# A nanobody on a winged helix-turn-helix domain: reading the interface residue by residue

Target, a winged helix-turn-helix domain-containing protein from Gilvibacter: MSLEIKSRIWIEKDGQTLLGHGRVQLLAAIEATGSLSAAAKSISLSYKKAWRLLDEMNTTAATPLVVTSVGGKDGGGAQLTEAGTQIVASFNHIRSECDKLLDQLSKQLPPA

Starting binder, a nanobody: EVQLVESGGGLVQAGGSLRLSCVASGIGSSLEFMAWYRQPPGNERDWVATILDGKQVYADSVKGRFTVSRDNAKNTLYLQMNSLEPEDTATYYCWDLFRSIWGQGTLVTVSS

The predicted pose of the binder on its target:
């Protein structure tokens, strides 16, 4: 039977969580839907929790990762900023590189 | 790199059924966080359904008619579409929520 190494990655800024698995999902859903309400629905989050995560990310980041507007579809528009787009791309790239390394290292584990 | 390929689209009469497939491949691919979106002709892309960590969520317009599921052994995501209506006509895309990767799409046409 083969063994697999699993990992969980998050990014901190000044000791505060900036991005992790769930926050990246929210950012990706905002990019895909254009709305915080629709994004939250699509990943099974309450609107209140989605707002809290968005506020935490924007407060922790050096520049806002998401901007919101009044009157968007399903309760308000939301878009990633250039910084938001870049940090999501960076996180996805890092995850991909980690997956490749862990796949290689899994092959080095002794049989169990 | 992760790659997604949809299939199973076609022409179907109103009231009919169709099952779409999305095969995921490549290092790091998984079916834990996947979604179906659709783009009606001349319109924006709309969220349809998400499978997230064993939970399924649906847009109100398809709830009760569509079912998302997965077969991890075949690395395949499914969308079962029942009671199809002309307004379900669209190109259907699968989307890796975590990695922000889209498939090429499969066209579904529902005739009245």
């Amino acid at each position: 039977m083969s063994l697999e190494i699993k990992s969980r990655i998050w990014i901190e800024k000044d000791g505060q969580t900036l991005l992790g698995h769930g926050r990246v999902q929210l950012l990706a859903a905002i990019e895909a839907t254009g709305s915080l309400s629709a994004a939250a629905k699509s990943i099974s989050l309450s609107y209140k929790k989605a707002w809290r995560l968005l506020d935490e990310m924007n407060t922790t980041a050096a520049t806002p990762l998401v901007v919101t507007s009044v009157g968007g579809k399903d309760g308000g528009g939301a878009q990633l900023t250039e910084a938001g787009t870049q940090i999501v791309a960076s996180f996805n790239h890092i995850r991909s590189e980690c997956d490749k390394l862990l796949d290689q290292l899994s092959k080095q584990l002794p049989p169990a | 790199e992760v790659q997604l390929v949809e299939s199973g689209g076609g022409l179907v009469q109103a009231g009919g059924s169709l099952r779409l497939s999305c095969v995921a491949s490549g290092i790091g691919s998984s079916l834990e966080f996947m979604a179906w979106y659709r783009q009606p002709p001349g319109n924006e892309r709309d969220w349809v359904a998400t499978i997230l960590d064993g939970k399924q969520v649906y847009a109100d317009s398809v709830k009760g008619r569509f079912t998302v599921s997965r077969d991890n052994a075949k690395n395949t995501l499914y969308l079962q579409m029942n009671s199809l209506e002309p307004e379900d006509t669209a190109t259907y895309y699968c989307w890796d929520l975590f990695r922000s990767i889209w498939g090429q799409g499969t066209l579904v046409t529902v005739s009245s």

Nothing here has been measured: the structures and the binding effects alike are computational inferences. Binder residues are numbered sequentially along the chain, not by an antibody scheme.

## The site at the start

Winged helix-turn-helix domains are best known for binding DNA. The modelled site is mostly helical, with small alanines (A28, A29, A32) beside polar H21, Q25 and T33, and a second patch at K41, S42 and I43, next to S44 in a loop.

In the starting model, the binder's CDR1 places F33 against H21 and Q25, and I27 against K100. In CDR2, T50 hydrogen-bonds to the backbone of S42 and L52 rests on I43. In CDR3, W95 covers the three alanines, L97 meets I43, F98 lies against H21 and R95, and R99 forms a salt bridge with D99. Framework residues Y37, W47 and W102 complete the contact. This design is the first running best.

## CDR3 and its neighbors, from I43 to N92

The first mutant carries L52->E in CDR2 and F98->Y in CDR3. It shows a large predicted loss, and the running best stays. L52 had touched target I43 and F98 had touched H21 and R95; the mutant's placement is too uncertain to read new contacts. An acid facing hydrophobic I43 is a plausible problem, but the two changes cannot be separated.

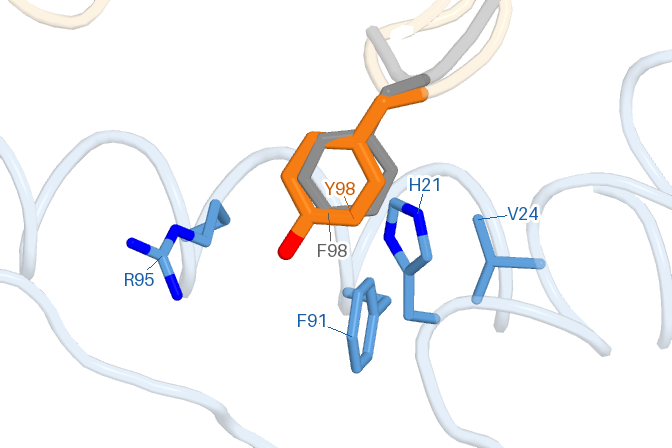
Close-up of F98->Y near target residues H21, V24, F91 and R95, with the old side chain gray, the new one orange and the target blue. Here and below, any dashes link polar atoms that lie close in one sampled model; a bond that most other predictions lack is treated as absent in the text.

The next mutant has one change, S100->D in CDR3. It scores far below the running best and is dropped. The serine makes only slight contact with target A28, V88 and N92, and the aspartate yields no reliable placement. Target E31 is close by, so repulsion between two negative charges may contribute.

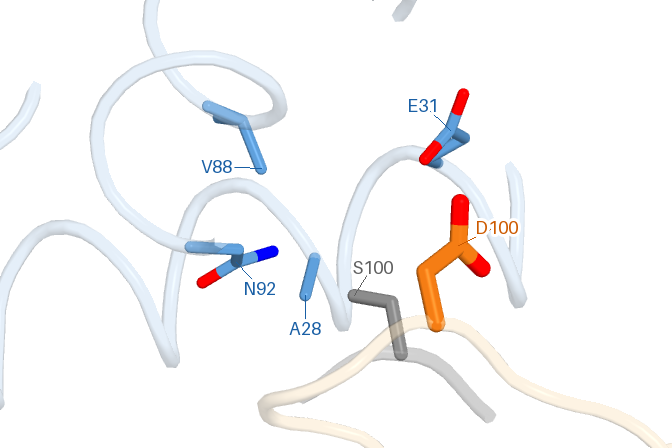
Close-up of S100->D with target residues A28, E31, V88 and N92.

In CDR1, G28->A leaves the modelled interaction about as strong as before, and the running best is kept. The glycine only grazes target D99, and the alanine has no lasting contact. So small a change at the rim probably has little to act on.

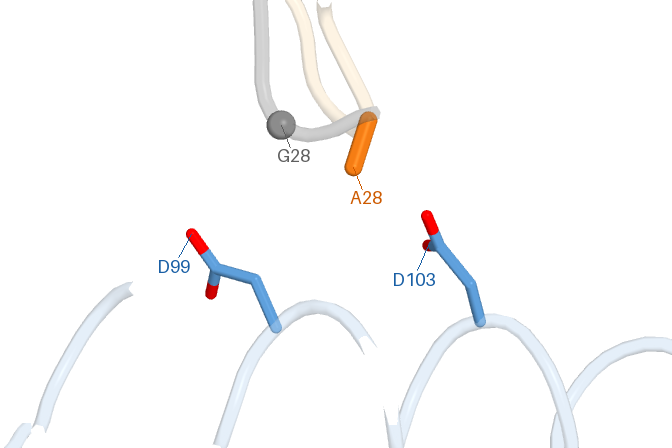
Close-up of G28->A with target residues D99 and D103.

Back in CDR3, a mutant combines L97->I and F98->A. The modelled interface deteriorates severely, so neither change is carried forward. Before, L97 packed against target I43 and F98 against H21 and R95; afterwards no contacts can be trusted. Alanine offers far less surface than phenylalanine, which may matter, but the pairing hides each change's share.

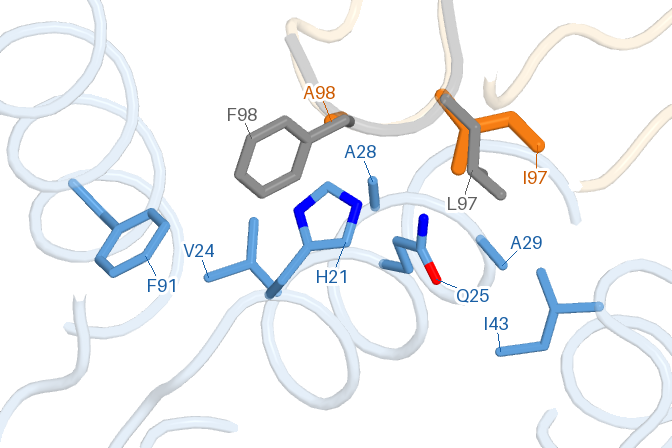
Close-up of L97->I and F98->A with target residues H21, V24, Q25, A28, A29, I43 and F91.

## CDR1 and CDR2 around K100, K41 and S44

The following mutant joins I27->Q in CDR1 to V57->N in CDR2. It is predicted to impair binding badly, and the running best stands. I27 had packed against target K100, while V57 lightly touched K41 and S44; the new model is too uncertain to show replacements. Both changes swap a hydrophobic side chain for a polar amide, which may cost packing, though the pair does not say where.

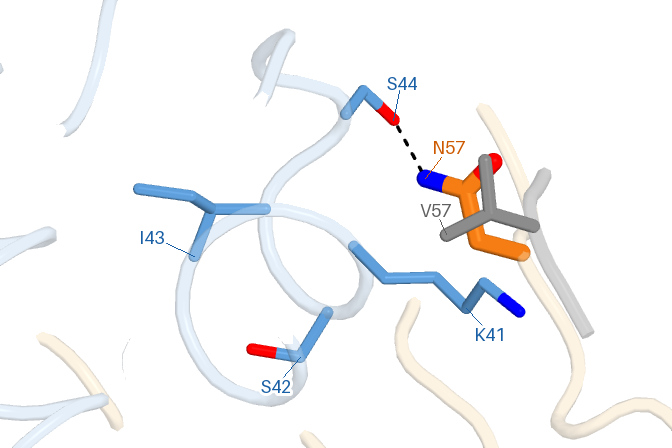
Close-up of V57->N with target residues K41, S42, I43 and S44.

K55->L, also in CDR2, brings another large predicted loss and is not kept. The lysine sits lightly beside target S44, and no dependable contact can be read for the leucine. Leucine has neither charge nor hydrogen-bonding ability in its side chain, a likely mismatch beside a serine.

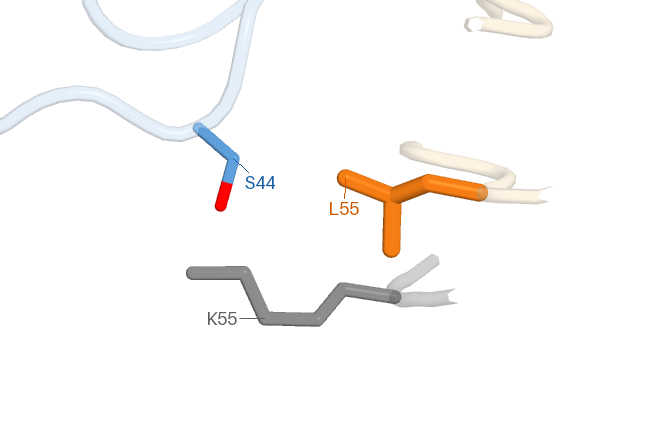
Close-up of K55->L with target residue S44.

## CDR3 across the alanines and R95

The next mutant makes two CDR3 changes, W95->M and R99->Y. It scores level with the running best, which therefore remains. M95 keeps contact with target A32 but gives up A28 and A29. R99's salt bridge with D99 gives way to a hydrogen bond from Y99 to the same residue, plus packing on R95 and a backbone hydrogen bond to N92. Y37 also loses T33. These gains and losses may roughly cancel.

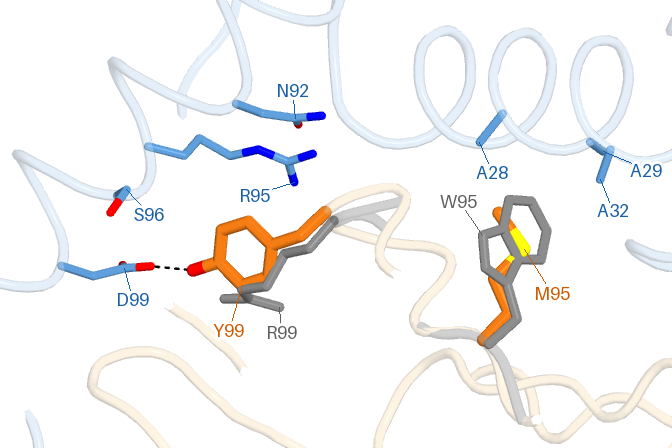
Close-up of W95->M and R99->Y with target residues A28, A29, A32, N92, R95, S96 and D99.

L52->D in CDR2 and F98->W in CDR3 come together in the next mutant. The modelled interaction gets weaker, and the running best is unchanged. The original contacts, L52 with target I43 and F98 with H21 and R95, have no readable successors. A charged aspartate again faces a hydrophobic isoleucine, a possible cause, but the larger aromatic at 98 is equally open to suspicion.

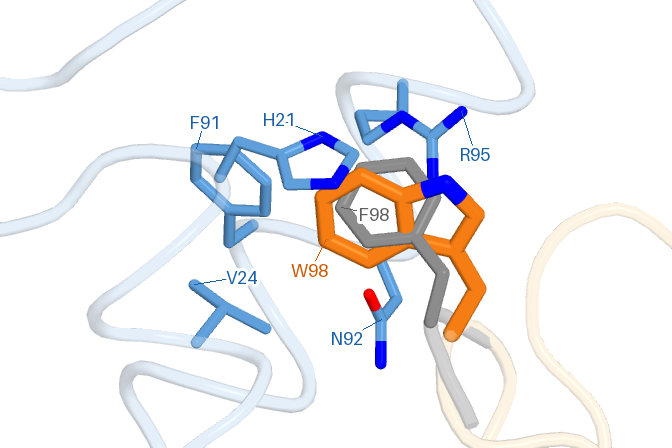
Close-up of F98->W with target residues H21, V24, F91, N92 and R95.

F98->T now appears alone. It is predicted to improve binding, and becomes the new running best. The threonine still packs against target H21 but leaves R95. A smaller, more polar side chain may suit this polar surface better than a bulky ring. The failed alanine mutant does not contradict that, because L97 changed with it.

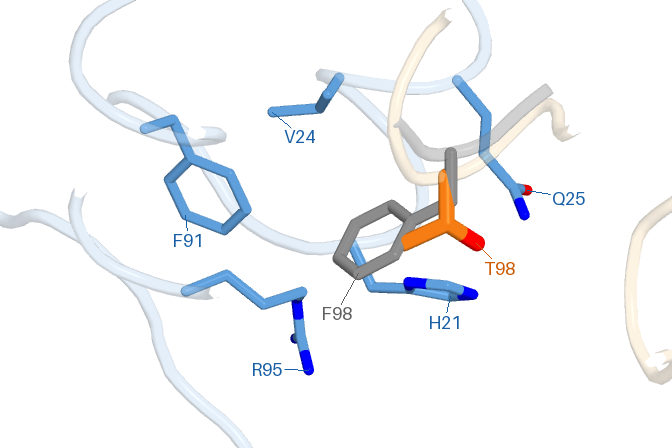
Close-up of F98->T with target residues H21, V24, Q25, F91 and R95.

## CDR2 beside S44 and CDR1 beside Q25

V57->Q in CDR2 costs the design heavily in predicted binding, so V57 stays. The valine's light contact with target K41 and S44 is replaced by nothing that can be read with confidence. Here the change is alone, so the loss belongs to position 57. A compact hydrophobic side chain probably fits better than a polar amide.

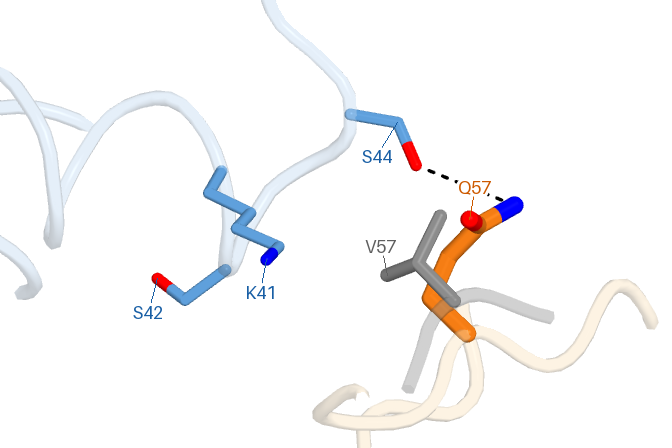
Close-up of V57->Q with target residues K41, S42 and S44.

In CDR1, F33->W scores about even with the running best and is not adopted. Both aromatics pack on target H21 and Q25. Elsewhere, T98 gains a backbone hydrogen bond to N92 while K55 loses its hydrogen bond to S44. With one aromatic replacing another, the similar result is unsurprising.

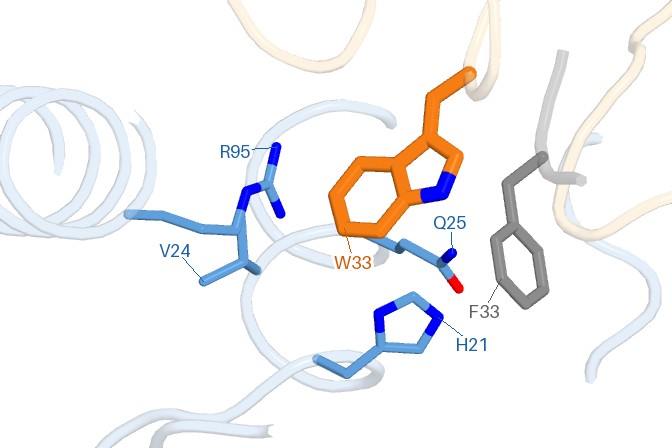
Close-up of F33->W with target residues H21, V24, Q25 and R95.

## CDR3 facing E31 and N92

S100->R gives a predicted gain, and the arginine is carried forward in a new running best. Where the serine merely brushed target A28 and N92, the arginine packs on A28 and V88 and forms a salt bridge with E31. T98 also gains a backbone hydrogen bond to N92, while R99 loses its salt bridge with D99. Opposite charges meeting at E31 offer a natural explanation, in keeping with the aspartate's poor result here.

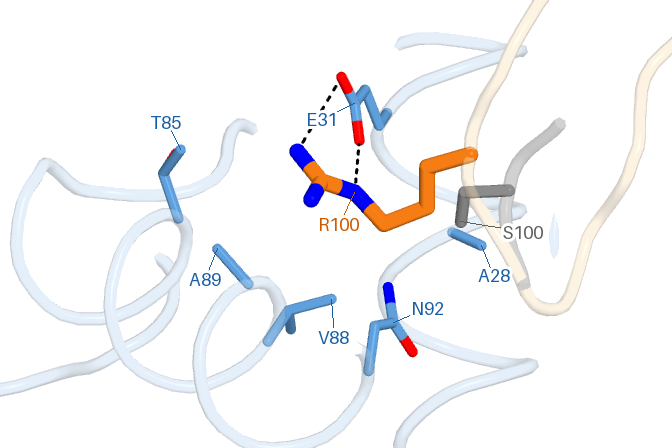
Close-up of S100->R with target residues A28, E31, T85, V88, A89 and N92.

Next door, R99->T makes no clear difference to the modelled interface, and R99 is retained. The arginine now only grazes target N92, and the threonine has no steady contact. L97 picks up packing on Q25 and A28. With its salt bridge already gone, R99 probably has little left to lose.

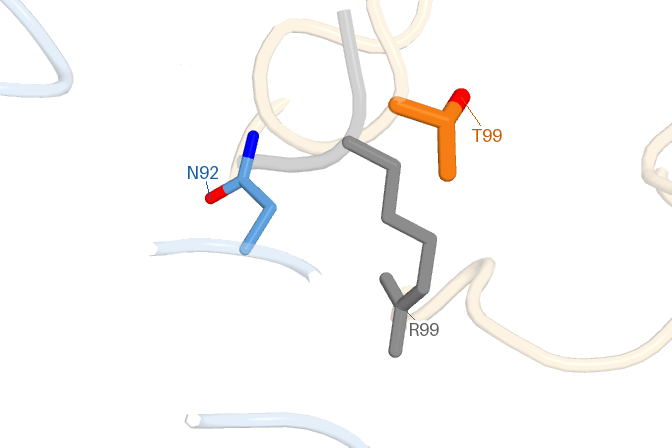
Close-up of R99->T with target residue N92.

A CDR3 double mutant pairs T98->Y with R100->K. It scores below the running best and is set aside. Y98 keeps the backbone hydrogen bond to target N92 and adds packing and a hydrogen bond to R95. K100 keeps the salt bridge with E31 but loses A28 and V88. The lost packing may outweigh the new contacts, although the two changes are not tested apart.

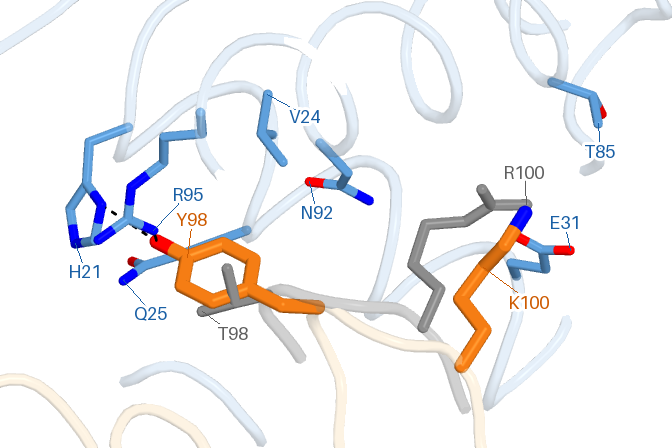
Close-up of T98->Y and R100->K with target residues H21, V24, Q25, E31, T85, N92 and R95.

## From S42 to the alanine patch

In CDR2, T50->N causes a large predicted loss, leaving the running best in place. The threonine's side chain hydrogen-bonds to the backbone of target S42; for the asparagine, no reliable contact emerges. Asparagine can also hydrogen-bond, so its different size and shape may be what fails to fit.

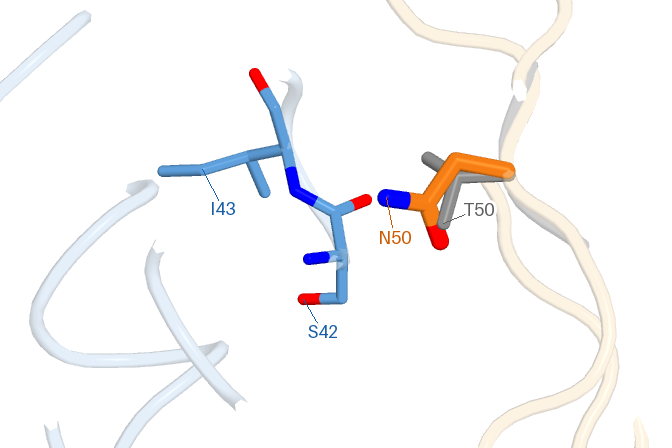
Close-up of T50->N, laid onto the earlier design's modelled position, with target residues S42 and I43.

L97->E and R100->L, both in CDR3, form the next mutant. The modelled interaction becomes far weaker, and both original residues remain. L97 had lightly touched target Q25, A28 and I43, while R100 had packed on A28 and V88 and paired with E31. No new contacts can be trusted. Together the changes remove a positive charge near E31 and add a negative one, a likely handicap, but their shares are unknown.

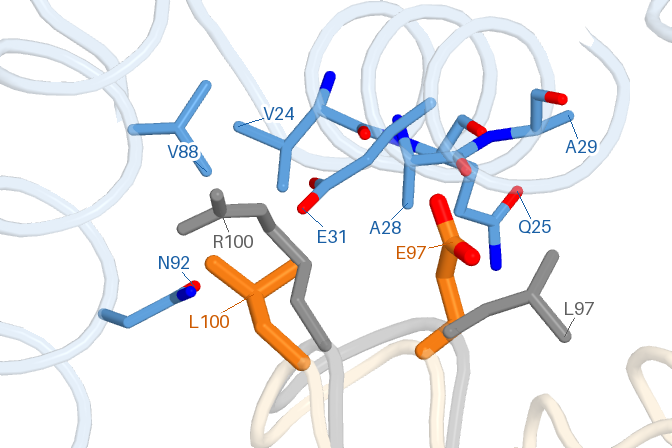
Close-up of L97->E and R100->L, laid onto the earlier design's modelled position, with target residues V24, Q25, A28, A29, E31, V88 and N92.

Another CDR3 pair is W95->N with L97->Q. This mutant scores above the running best and replaces it. W95 had packed on target A28, E31 and A32, whereas N95 only grazes A32; Q97 lightly touches A28, A29 and A32. R100 also loses V88. Elsewhere, F33 reaches I43, L52 reaches Q25, and D53 hydrogen-bonds to H21. The direct contacts do not explain the gain; the new CDR1 and CDR2 contacts may help, and neither change can claim the credit.

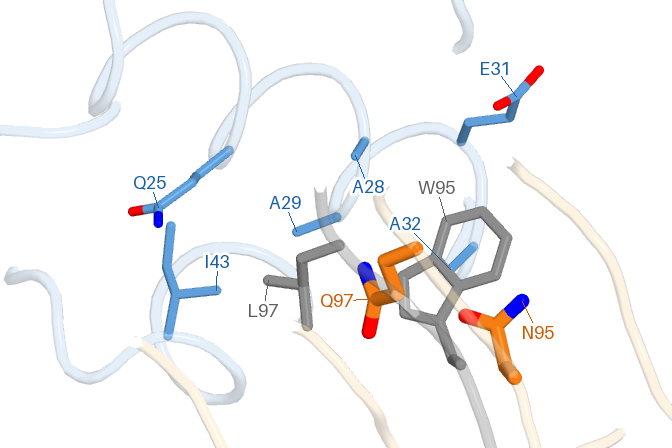
Close-up of W95->N and L97->Q with target residues Q25, A28, A29, E31, A32 and I43.

F33->W returns in CDR1, now on this new background. This time it is predicted to impair binding severely, and F33 stays. The tryptophan packs on target Q25, I43 and also A28. D60 gains a salt bridge with K41 and R100 regains V88, but K63 brings a like charge close to K41. T50 loses its hydrogen bond to the S42 backbone, L52 loses Q25, and D53 loses H21. The larger ring may disturb the neighboring CDR2 contacts.

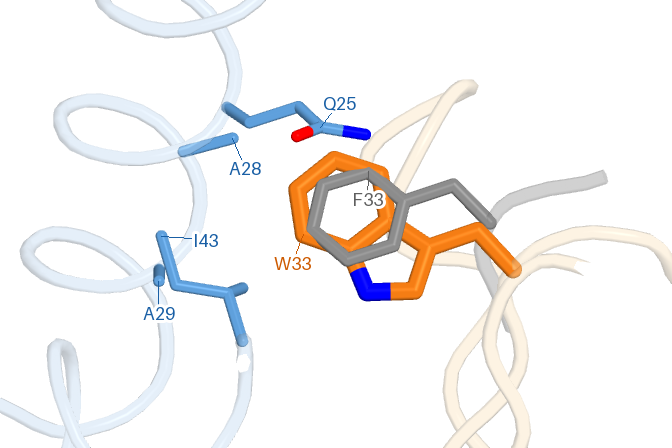
Close-up of F33->W with target residues Q25, A28, A29 and I43.

## The best design as a whole

The overall best is the design with W95->N, L97->Q, F98->T and S100->R, predicted to be far better than the start. Its modelled interface carries moderate confidence.

Final binder: EVQLVESGGGLVQAGGSLRLSCVASGIGSSLEFMAWYRQPPGNERDWVATILDGKQVYADSVKGRFTVSRDNAKNTLYLQMNSLEPEDTATYYCNDQTRRIWGQGTLVTVSS

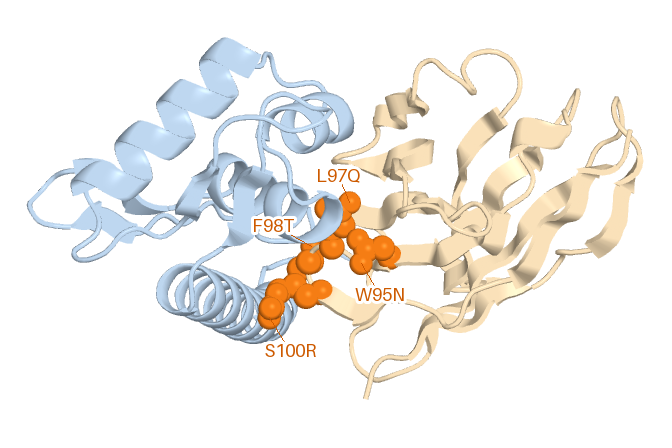
The whole final complex, with the target pale blue, the binder pale orange and the side chains that differ from the start shown as orange spheres.

## What this target wants from a binder

The predictions favor a positive charge at position 100, facing target E31. Arginine is the clearest choice, since it improves the score alone and aspartate alone does harm. Lysine keeps the salt bridge, but its mutant also changed T98, so its own worth is unsettled.

At 98, threonine is favored over phenylalanine. Its backbone hydrogen-bonds to N92 in the final model. Tyrosine, tryptophan and alanine all appear in losing mutants, but always with a second change.

CDR2 seems exacting. The predictions favor threonine at 50, hydrogen-bonding to the S42 backbone, valine at 57 against S44, and lysine at 55; single changes at each bring large predicted losses. Leucine at 52 suits I43 and Q25, and acids there are best avoided, with the caution that both were tested alongside changes at 98. D53 adds hydrogen bonds to H21 and Q25.

At 33, phenylalanine is the safer aromatic: tryptophan is neutral in one background and damaging in another. Asparagine at 95 and glutamine at 97 are favored as a pair, so a large hydrophobic surface over the alanines is not essential. Positions 28 and 99 appear tolerant, while I27 was never tested alone.

The framework contributes too: Y37 and W102 cover A32, W47 packs on K41 and S42, and E44 forms a salt bridge with K73. None of these was varied, so keeping them is prudent rather than proven.